# Editing a minibinder against a Streptomyces metalloprotease

Our target is a zinc-dependent metalloprotease from Streptomyces griseiscabiei, or possibly one domain of it.

Target sequence: MPGIRRLGGPSRAAYEQGTLLITHAVATGGTDLVNRVWKDTVFLPTDDESADPEAWVHRLERGYAGT

Starting binder: MSASDKAELIKRMVAFAPGLIALAEVFFDSNPDDGEAKKSAERVRKKIEKKLAKVDENAEDFSDEEIENFFKPLRKLFELIALLEEEAKKQ

Predicted starting complex, target first:
């Protein structure tokens, strides 16, 4: 049986955590803030930032200056 | 891009994708019209879910093509979410 998402898909917690992360970024700086990810993949969230949306958004806001 | 850099990129994209999918579902469920952007978002979401079910994020040798085939649908899905969000604001 082709196991559609049942065996290899993300957990419910991953969906909930990711929604919070992206929603926080959009609420802070709109879709333009999140779009930095597509311009340079360094802006994709780290594992630590996935659990800390404010940290990720702060890094997105600083851009390269927050190196 | 080194093999280590490619593996890290895949891991981050795998971690980022569920949030995009869930957000698309929120806008998909809250939009009263069944427009073309919504249909496109649904198709892209399903493609991403299929890729998530098959990806081995611990693989050592992702090709540039494999990375691009993962990256492009993620970017597209967010573009469609932004369109759905803008449509919702007009109502």
């Amino acid at each position: 049986m082709p196991g559609i998402r049942r065996l290899g898909g993300p957990s419910r917690a991953a969906y909930e955590q990711g929604t919070l992360l992206i929603t926080h970024a959009v609420a802070t700086g709109g879709t333009d803030l999140v779009n930095r990810v597509w311009k340079d993949t360094v802006f994709l969230p780290t594992d630590d930032e996935s659990a800390d949306p404010e940290a990720w958004v702060h890094r997105l806001e600083r851009g390269y200056a927050g190196t | 891009m080194s093999a280590s850099d490619k593996a890290e990129l895949i891991k981050r994209m795998v971690a980022f994708a569920p949030g995009l999918i869930a957000l698309a579902e929120v806008f998909f469920d809250s939009n009263p019209d069944d427009g073309e952007a919504k249909k496109s978002a649904e198709r892209v979401r399903k493609k991403i879910e299929k890729k998530l079910a098959k990806v081995d994020e611990n693989a050592e040798d992702f090709s540039d093509e494999e990375i691009e085939n993962f990256f492009k649908p993620l970017r597209k899905l967010f573009e469609l979410i932004a369109l759905l969000e803008e449509e919702a604001k007009k109502q």

Every structure and outcome we discuss is a computer prediction rather than a measurement, so real binding may differ.

## Ala15Ile

We begin in the binder's first helix, swapping Ala15, which has no lasting contact with the target, for isoleucine. The mutant outperforms the starting design in silico and becomes the parent, the design we edit next. Ile15 reaches the target's Pro45, Thr46 and Asp47, probably covering surface that a methyl group leaves bare.

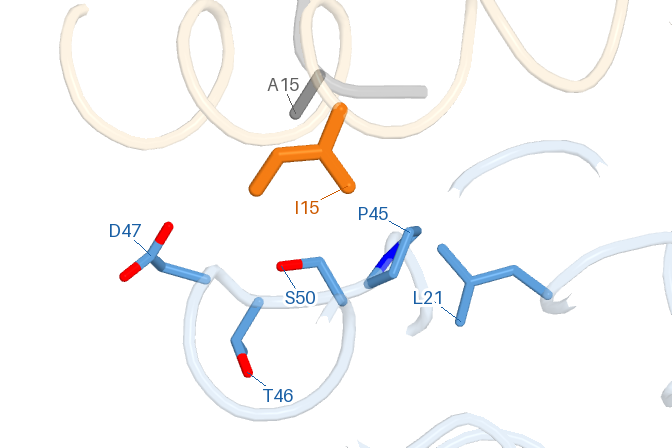
Ala15Ile, with the old side chain in gray, the new one in orange, and target residues Leu21, Pro45, Thr46, Asp47 and Ser50 in blue. Here and below, any dashes link polar atoms that lie close in one sampled model; the description keeps to bonds found in a majority of the models.

## Leu74Phe

In the binder's third helix, Leu74 rests against target Trp38. What happens with phenylalanine? The modelled interface deteriorates sharply, so we keep leucine. Phe74 still meets Trp38, and binder Ala22 picks up target Thr19, but a rigid ring may fit poorly beside the tryptophan.

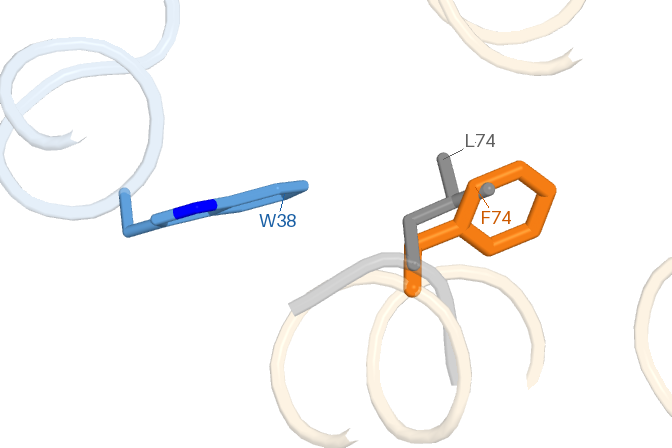
Leu74Phe beside target Trp38.

## Phe71Tyr

One turn away, binder Phe71 touches target Trp38 and Thr41, and tyrosine adds a hydroxyl to its ring. The mutant performs about like the parent and is set aside. Tyr71 keeps both contacts and hydrogen-bonds to the Trp38 backbone, which perhaps only repays the cost of taking the hydroxyl out of water.

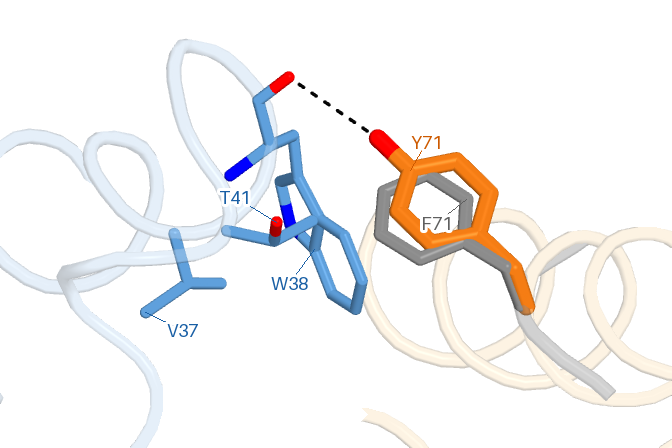
Phe71Tyr with target Val37, Trp38 and Thr41.

## Gly19Arg

Gly19, in the binder's first helix, just grazes target Tyr15, Gly18, Thr19 and Ile22. With arginine here, the mutant underperforms in silico, and glycine stays. Arg19 lies against target Gly18, Leu21 and Ile22, but binder Ile15 loses target Pro45 and Thr46. The extra bulk may nudge the helix out of place.

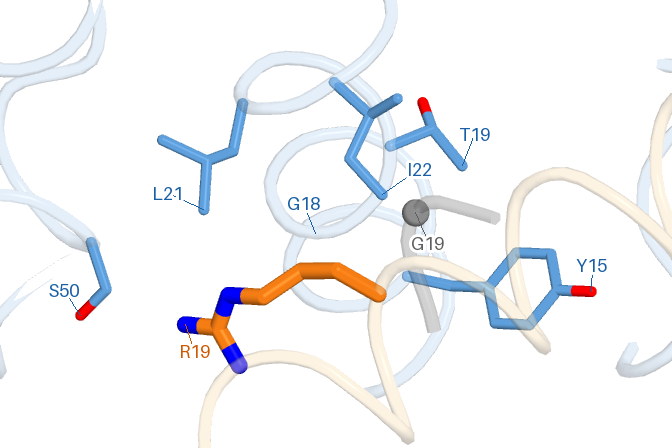
Gly19Arg among target Tyr15, Gly18, Thr19, Leu21, Ile22 and Ser50.

## Arg12Glu

On the same helix, Arg12 hydrogen-bonds to the backbone of target Val42 and Leu44 and lies along Leu44, Pro45 and Thr46. It also sits near the target's positively charged Arg59. Suppose we reverse its charge with glutamate.

The modelled interface deteriorates severely, with no reliable placement of the binder, and we retain arginine. Glutamate's side chain cannot donate hydrogen bonds to backbone carbonyls, and that likely matters more than relieving repulsion.

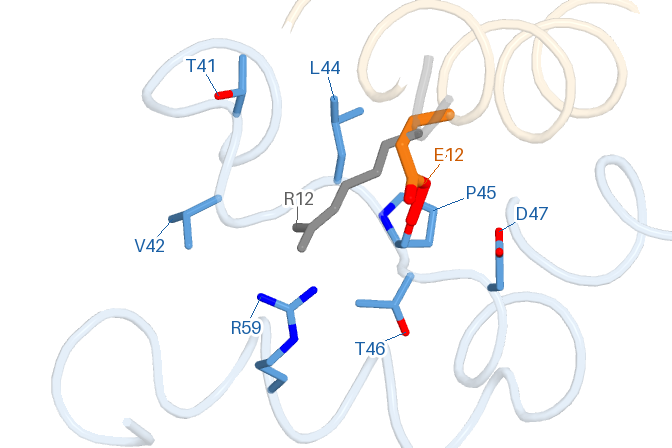
Arg12Glu with target Thr41, Val42, Leu44, Pro45, Thr46, Asp47 and Arg59.

## Arg75Glu

Now we make the same swap in the binder's third helix, where Arg75 leans on target Trp38. The modelled interface improves, giving us a new parent. Glu75 touches that same tryptophan, so the contacts don't explain the gain.

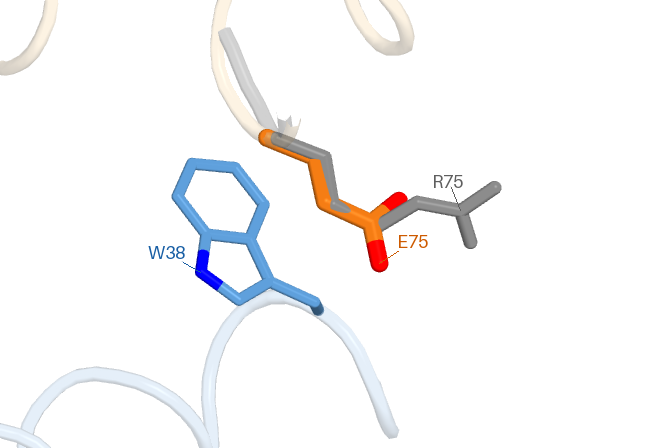
Arg75Glu beside target Trp38.

## Ala82Glu

Farther along that helix, Ala82 touches target Thr31. Changing it to glutamate leaves the mutant about level with the parent, which we keep. Glu82 hydrogen-bonds to target Thr31 and Asn35, but the cost of shedding water, and perhaps the target's nearby Asp32, may offset this.

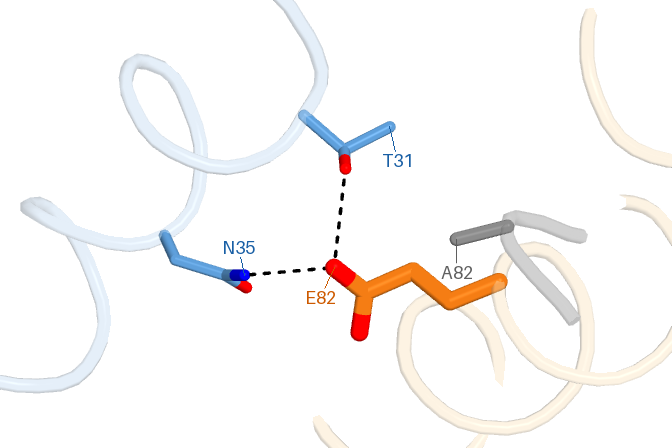
Ala82Glu with target Thr31 and Asn35.

## Gly19Leu, Leu20Phe, Phe71Tyr and Phe78Leu

These binder edits come together. In the parent, Gly19 skims the target helix bearing Ile22, and Leu20 touches that isoleucine. Phe71 meets target Trp38 and Thr41, while Phe78 spans target Thr31, Val34, Asn35 and Trp38.

The mutant underperforms badly in silico and is dropped, with no dependable bound arrangement. Phe71Tyr was neutral alone, so we might suspect crowding at 19 and 20 or lost coverage at 78, but we cannot separate them.

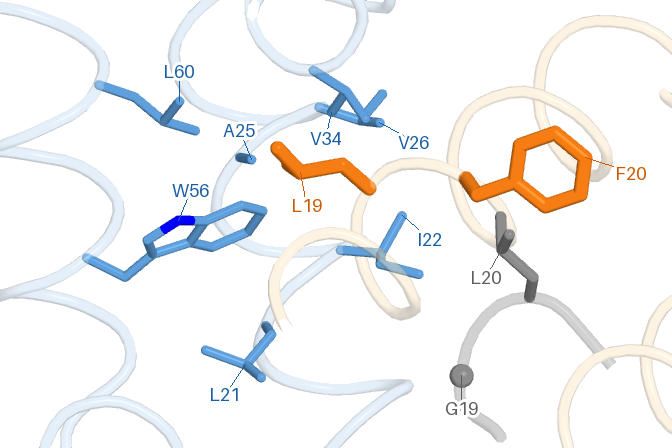
Gly19Leu and Leu20Phe, with the mutant laid onto the parent's pose, near target Leu21, Ile22, Ala25, Val26, Val34, Trp56 and Leu60.

## Pro18Trp

Pro18, in the binder's first helix, nestles against target Pro10, Ala14 and Tyr15. When it becomes tryptophan, the modelled interface deteriorates, and the parent stands. Trp18 trades target Pro10 for Leu7, while binder Ile15 leaves target Pro45, Thr46 and Asp47 for Gln17. The large ring seems to shift how the helix sits.

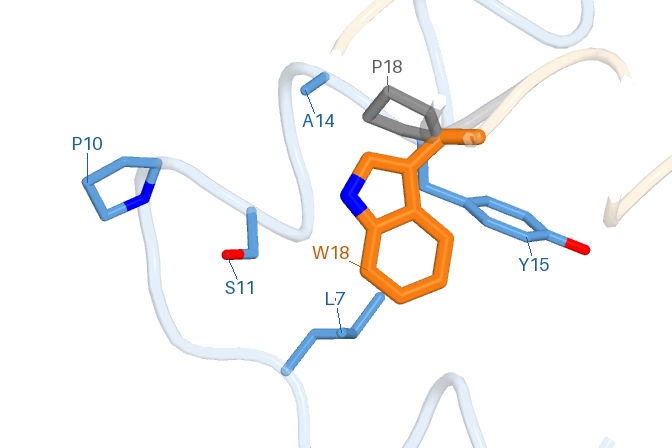
Pro18Trp with target Leu7, Pro10, Ser11, Ala14 and Tyr15.

## Leu23Glu

On the same binder helix, Leu23 contacts target Ile22, and we replace it with glutamate. In silico, this mutant underperforms by a wide margin and is discarded. Glu23 still reaches the isoleucine, so the likely trouble is a charge pressed against a hydrophobic surface.

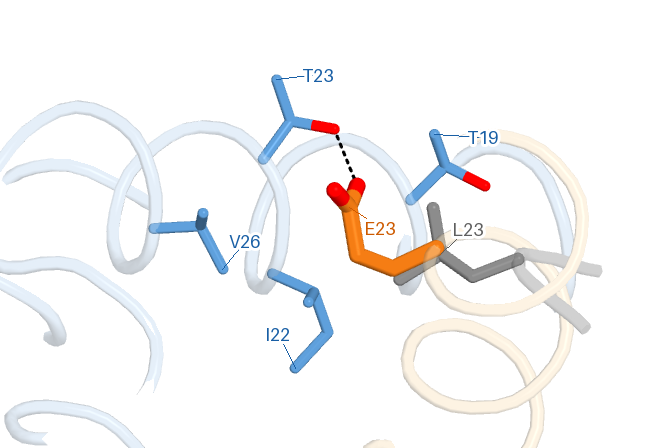
Leu23Glu with target Thr19, Ile22, Thr23 and Val26.

## Leu9Ile, Arg12Glu, Ala53Leu and Glu75Arg

This mutant involves all three binder helices. Beforehand, Leu9 touches target Thr41, Arg12 holds the target backbone at Val42 and Leu44, Ala53 brushes target Gly8 and Gly9, and Glu75 meets target Trp38.

The modelled interface deteriorates greatly, the binder's position becomes uncertain, and we keep none of the edits. Arg12Glu did as much alone and could be enough here, so we learn little about the others.

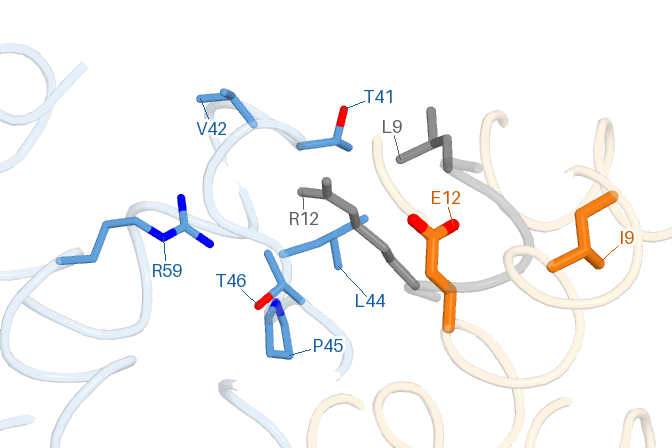
Arg12Glu and Leu9Ile with target Thr41, Val42, Leu44, Pro45, Thr46 and Arg59.

## Leu74Met

We return to binder Leu74, against target Trp38, and try methionine. The mutant outperforms the parent in silico and takes its place. Met74 keeps the contact, while binder Phe78 gains target Val26 and binder Phe16 loses target Val34. A flexible, unbranched chain may settle around the tryptophan better than either leucine or phenylalanine.

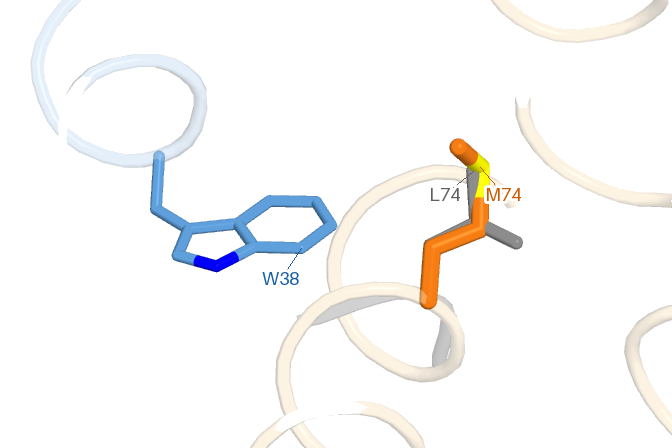
Leu74Met beside target Trp38.

## Ala82Glu alongside Met74

Binder Ala82 still touches target Thr31 in this parent, and again we substitute glutamate. The modelled interface is about as good as before, so alanine remains. The hydrogen bonds to target Thr31 and Asn35 reappear, while binder Phe78 loses target Val26. Polar bonds here seem to bring no net benefit.

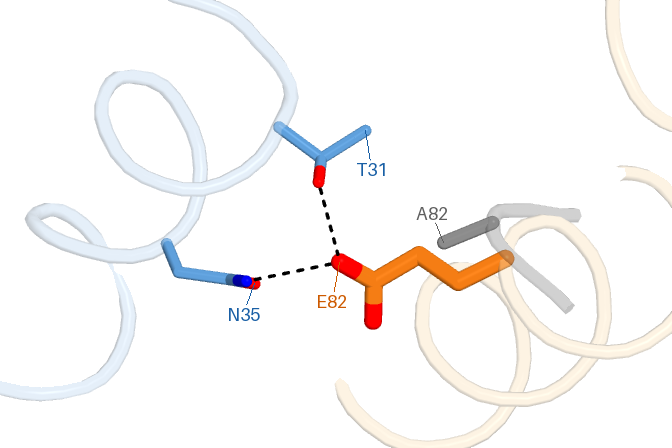
Ala82Glu near target Thr31 and Asn35.

## Ala22Ile, Asp29Gly, Asp64Glu and Ala88Leu

In the binder's first helix, Ala22 lightly brushes target Tyr15 and Thr19. Asp29 in that helix, and Asp64 and Ala88 in the third, make no persistent target contact. With all four changed, the modelled interface improves, and the whole set goes forward.

Of the new residues, only binder Ile22 touches the target, at Tyr15. Added hydrophobic contact with that ring is a plausible reason, but no mutant isolates it.

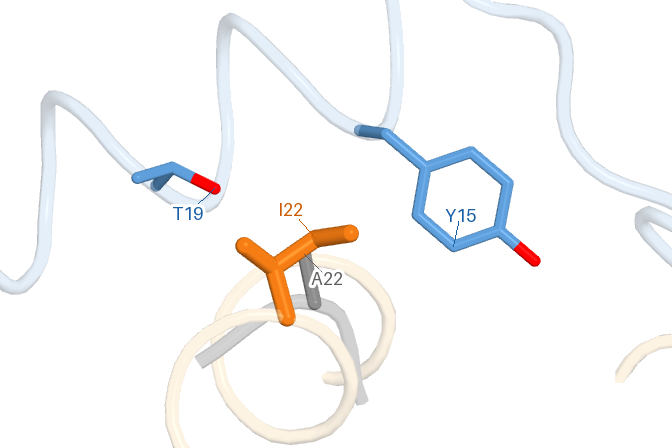
Ala22Ile with target Tyr15 and Thr19.

## Glu75Arg

What if binder Glu75, against target Trp38, goes back to arginine? The mutant underperforms in silico, so glutamate stays. Arg75 still touches Trp38, and contacts elsewhere shuffle without offering a clear explanation. Both directions of the swap favor glutamate, possibly through longer-range electrostatics.

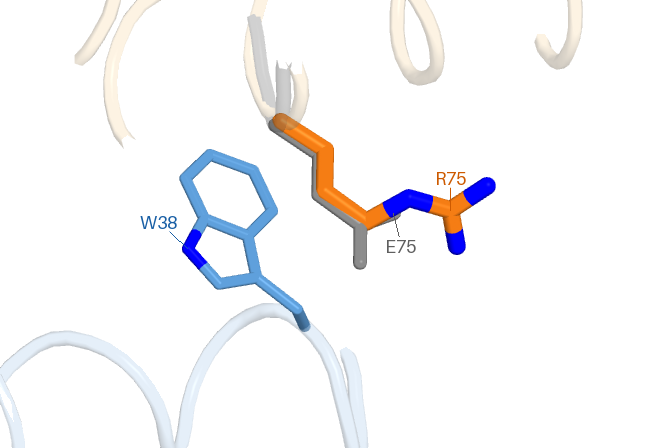
Glu75Arg beside target Trp38.

## Leu52Trp

From the binder's second helix, Leu52 reaches target Pro10. We enlarge it to tryptophan, and the modelled interface deteriorates markedly, so the edit is dropped. Trp52 finds no stable partner on the target, suggesting that the ring cannot fit where leucine does.

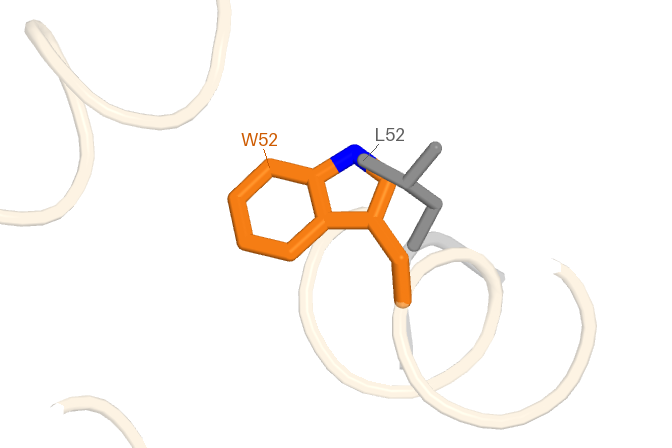
Leu52Trp, with the old binder laid onto the new pose and no target residue drawn.

## Lys47Arg

Binder Lys47, also in the second helix, has no regular contact with the target. With arginine, the mutant roughly matches the parent in silico and is not adopted. Arg47 makes no steady contact either, and the charge is the same, which probably explains the tie.

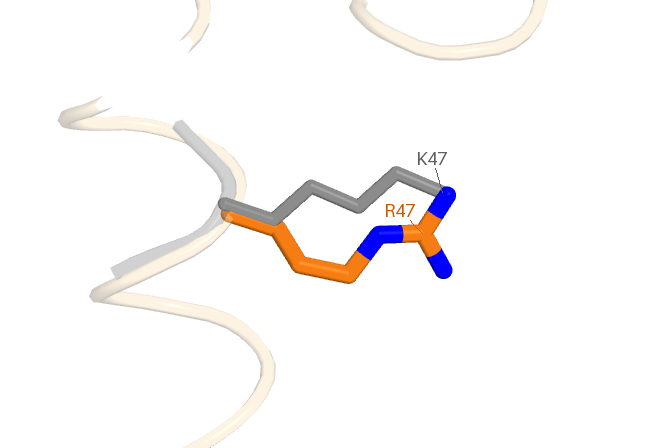
Lys47Arg, with no target residue near enough to draw.

## Arg45Lys

Nearby we make the opposite swap at binder Arg45, also off the interface. The modelled interface is essentially unchanged, and we stay with the parent. Lys45 likewise stays clear of the target, so presumably either positive residue serves.

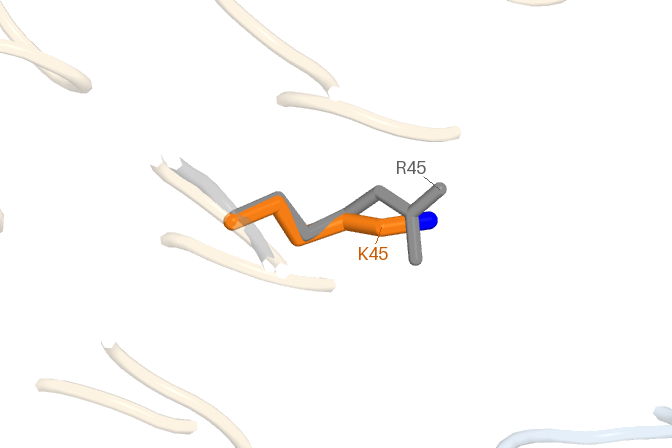
Arg45Lys, with no target residue in drawing range.

## Pro18Met

Binder Pro18 now rests on target Pro10 and Tyr15, and we try methionine. The mutant underperforms heavily in silico, so proline remains. Met18 makes no lasting contact, and binder Arg12 loses its hydrogen bonds to target Val42 and Leu44. Taken with the tryptophan result, this suggests that proline's compact ring, or its effect on the backbone, helps seat the helix.

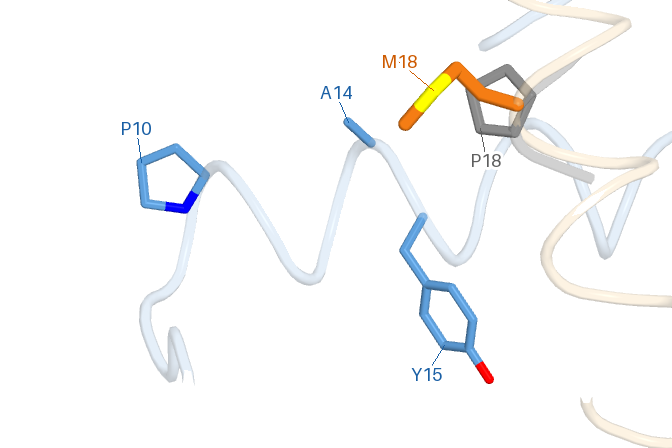
Pro18Met with target Pro10, Ala14 and Tyr15.

## The edits taken together

Our best design carries Ala15Ile, Ala22Ile, Asp29Gly, Asp64Glu, Leu74Met, Arg75Glu and Ala88Leu. It far outperforms the start in silico, and its interface is predicted with confidence.

Final binder: MSASDKAELIKRMVIFAPGLIILAEVFFGSNPDDGEAKKSAERVRKKIEKKLAKVDENAEDFSEEEIENFFKPMEKLFELIALLEEELKKQ

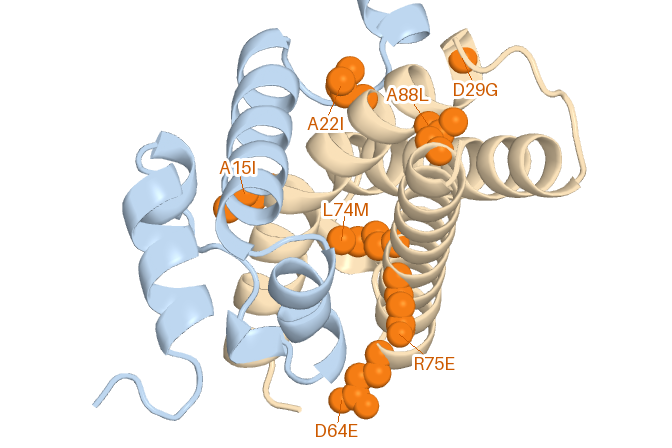
The whole final complex, with the target in pale blue, the binder in pale orange, and side chains that differ from the start as orange spheres.

So what does this target want? Along the binder's first helix, the predictions favor arginine at 12 to bond with the target backbone, isoleucine at 15 to cover target Pro45 through Asp47, proline at 18, glycine at 19, and a hydrophobic residue at 23. Binder Phe16, never edited, sits among target Ile22, Trp38, Leu44 and Trp56, while binder Ile21 and Ile22 meet target Tyr15.

Around target Trp38, the predictions favor an aromatic ring at binder position 71, flexible methionine at 74 and glutamate over arginine at 75, with binder Phe78 providing broad contact. They disfavor large rings at binder positions 18, 52 and 74, long side chains at 18 and 19, and negative charge at 12 or 23. Extra hydrogen bonds at 71 and 82 bring no predicted gain, so the better prospect is well-fitted hydrophobic contact that leaves Arg12's hydrogen bonds intact.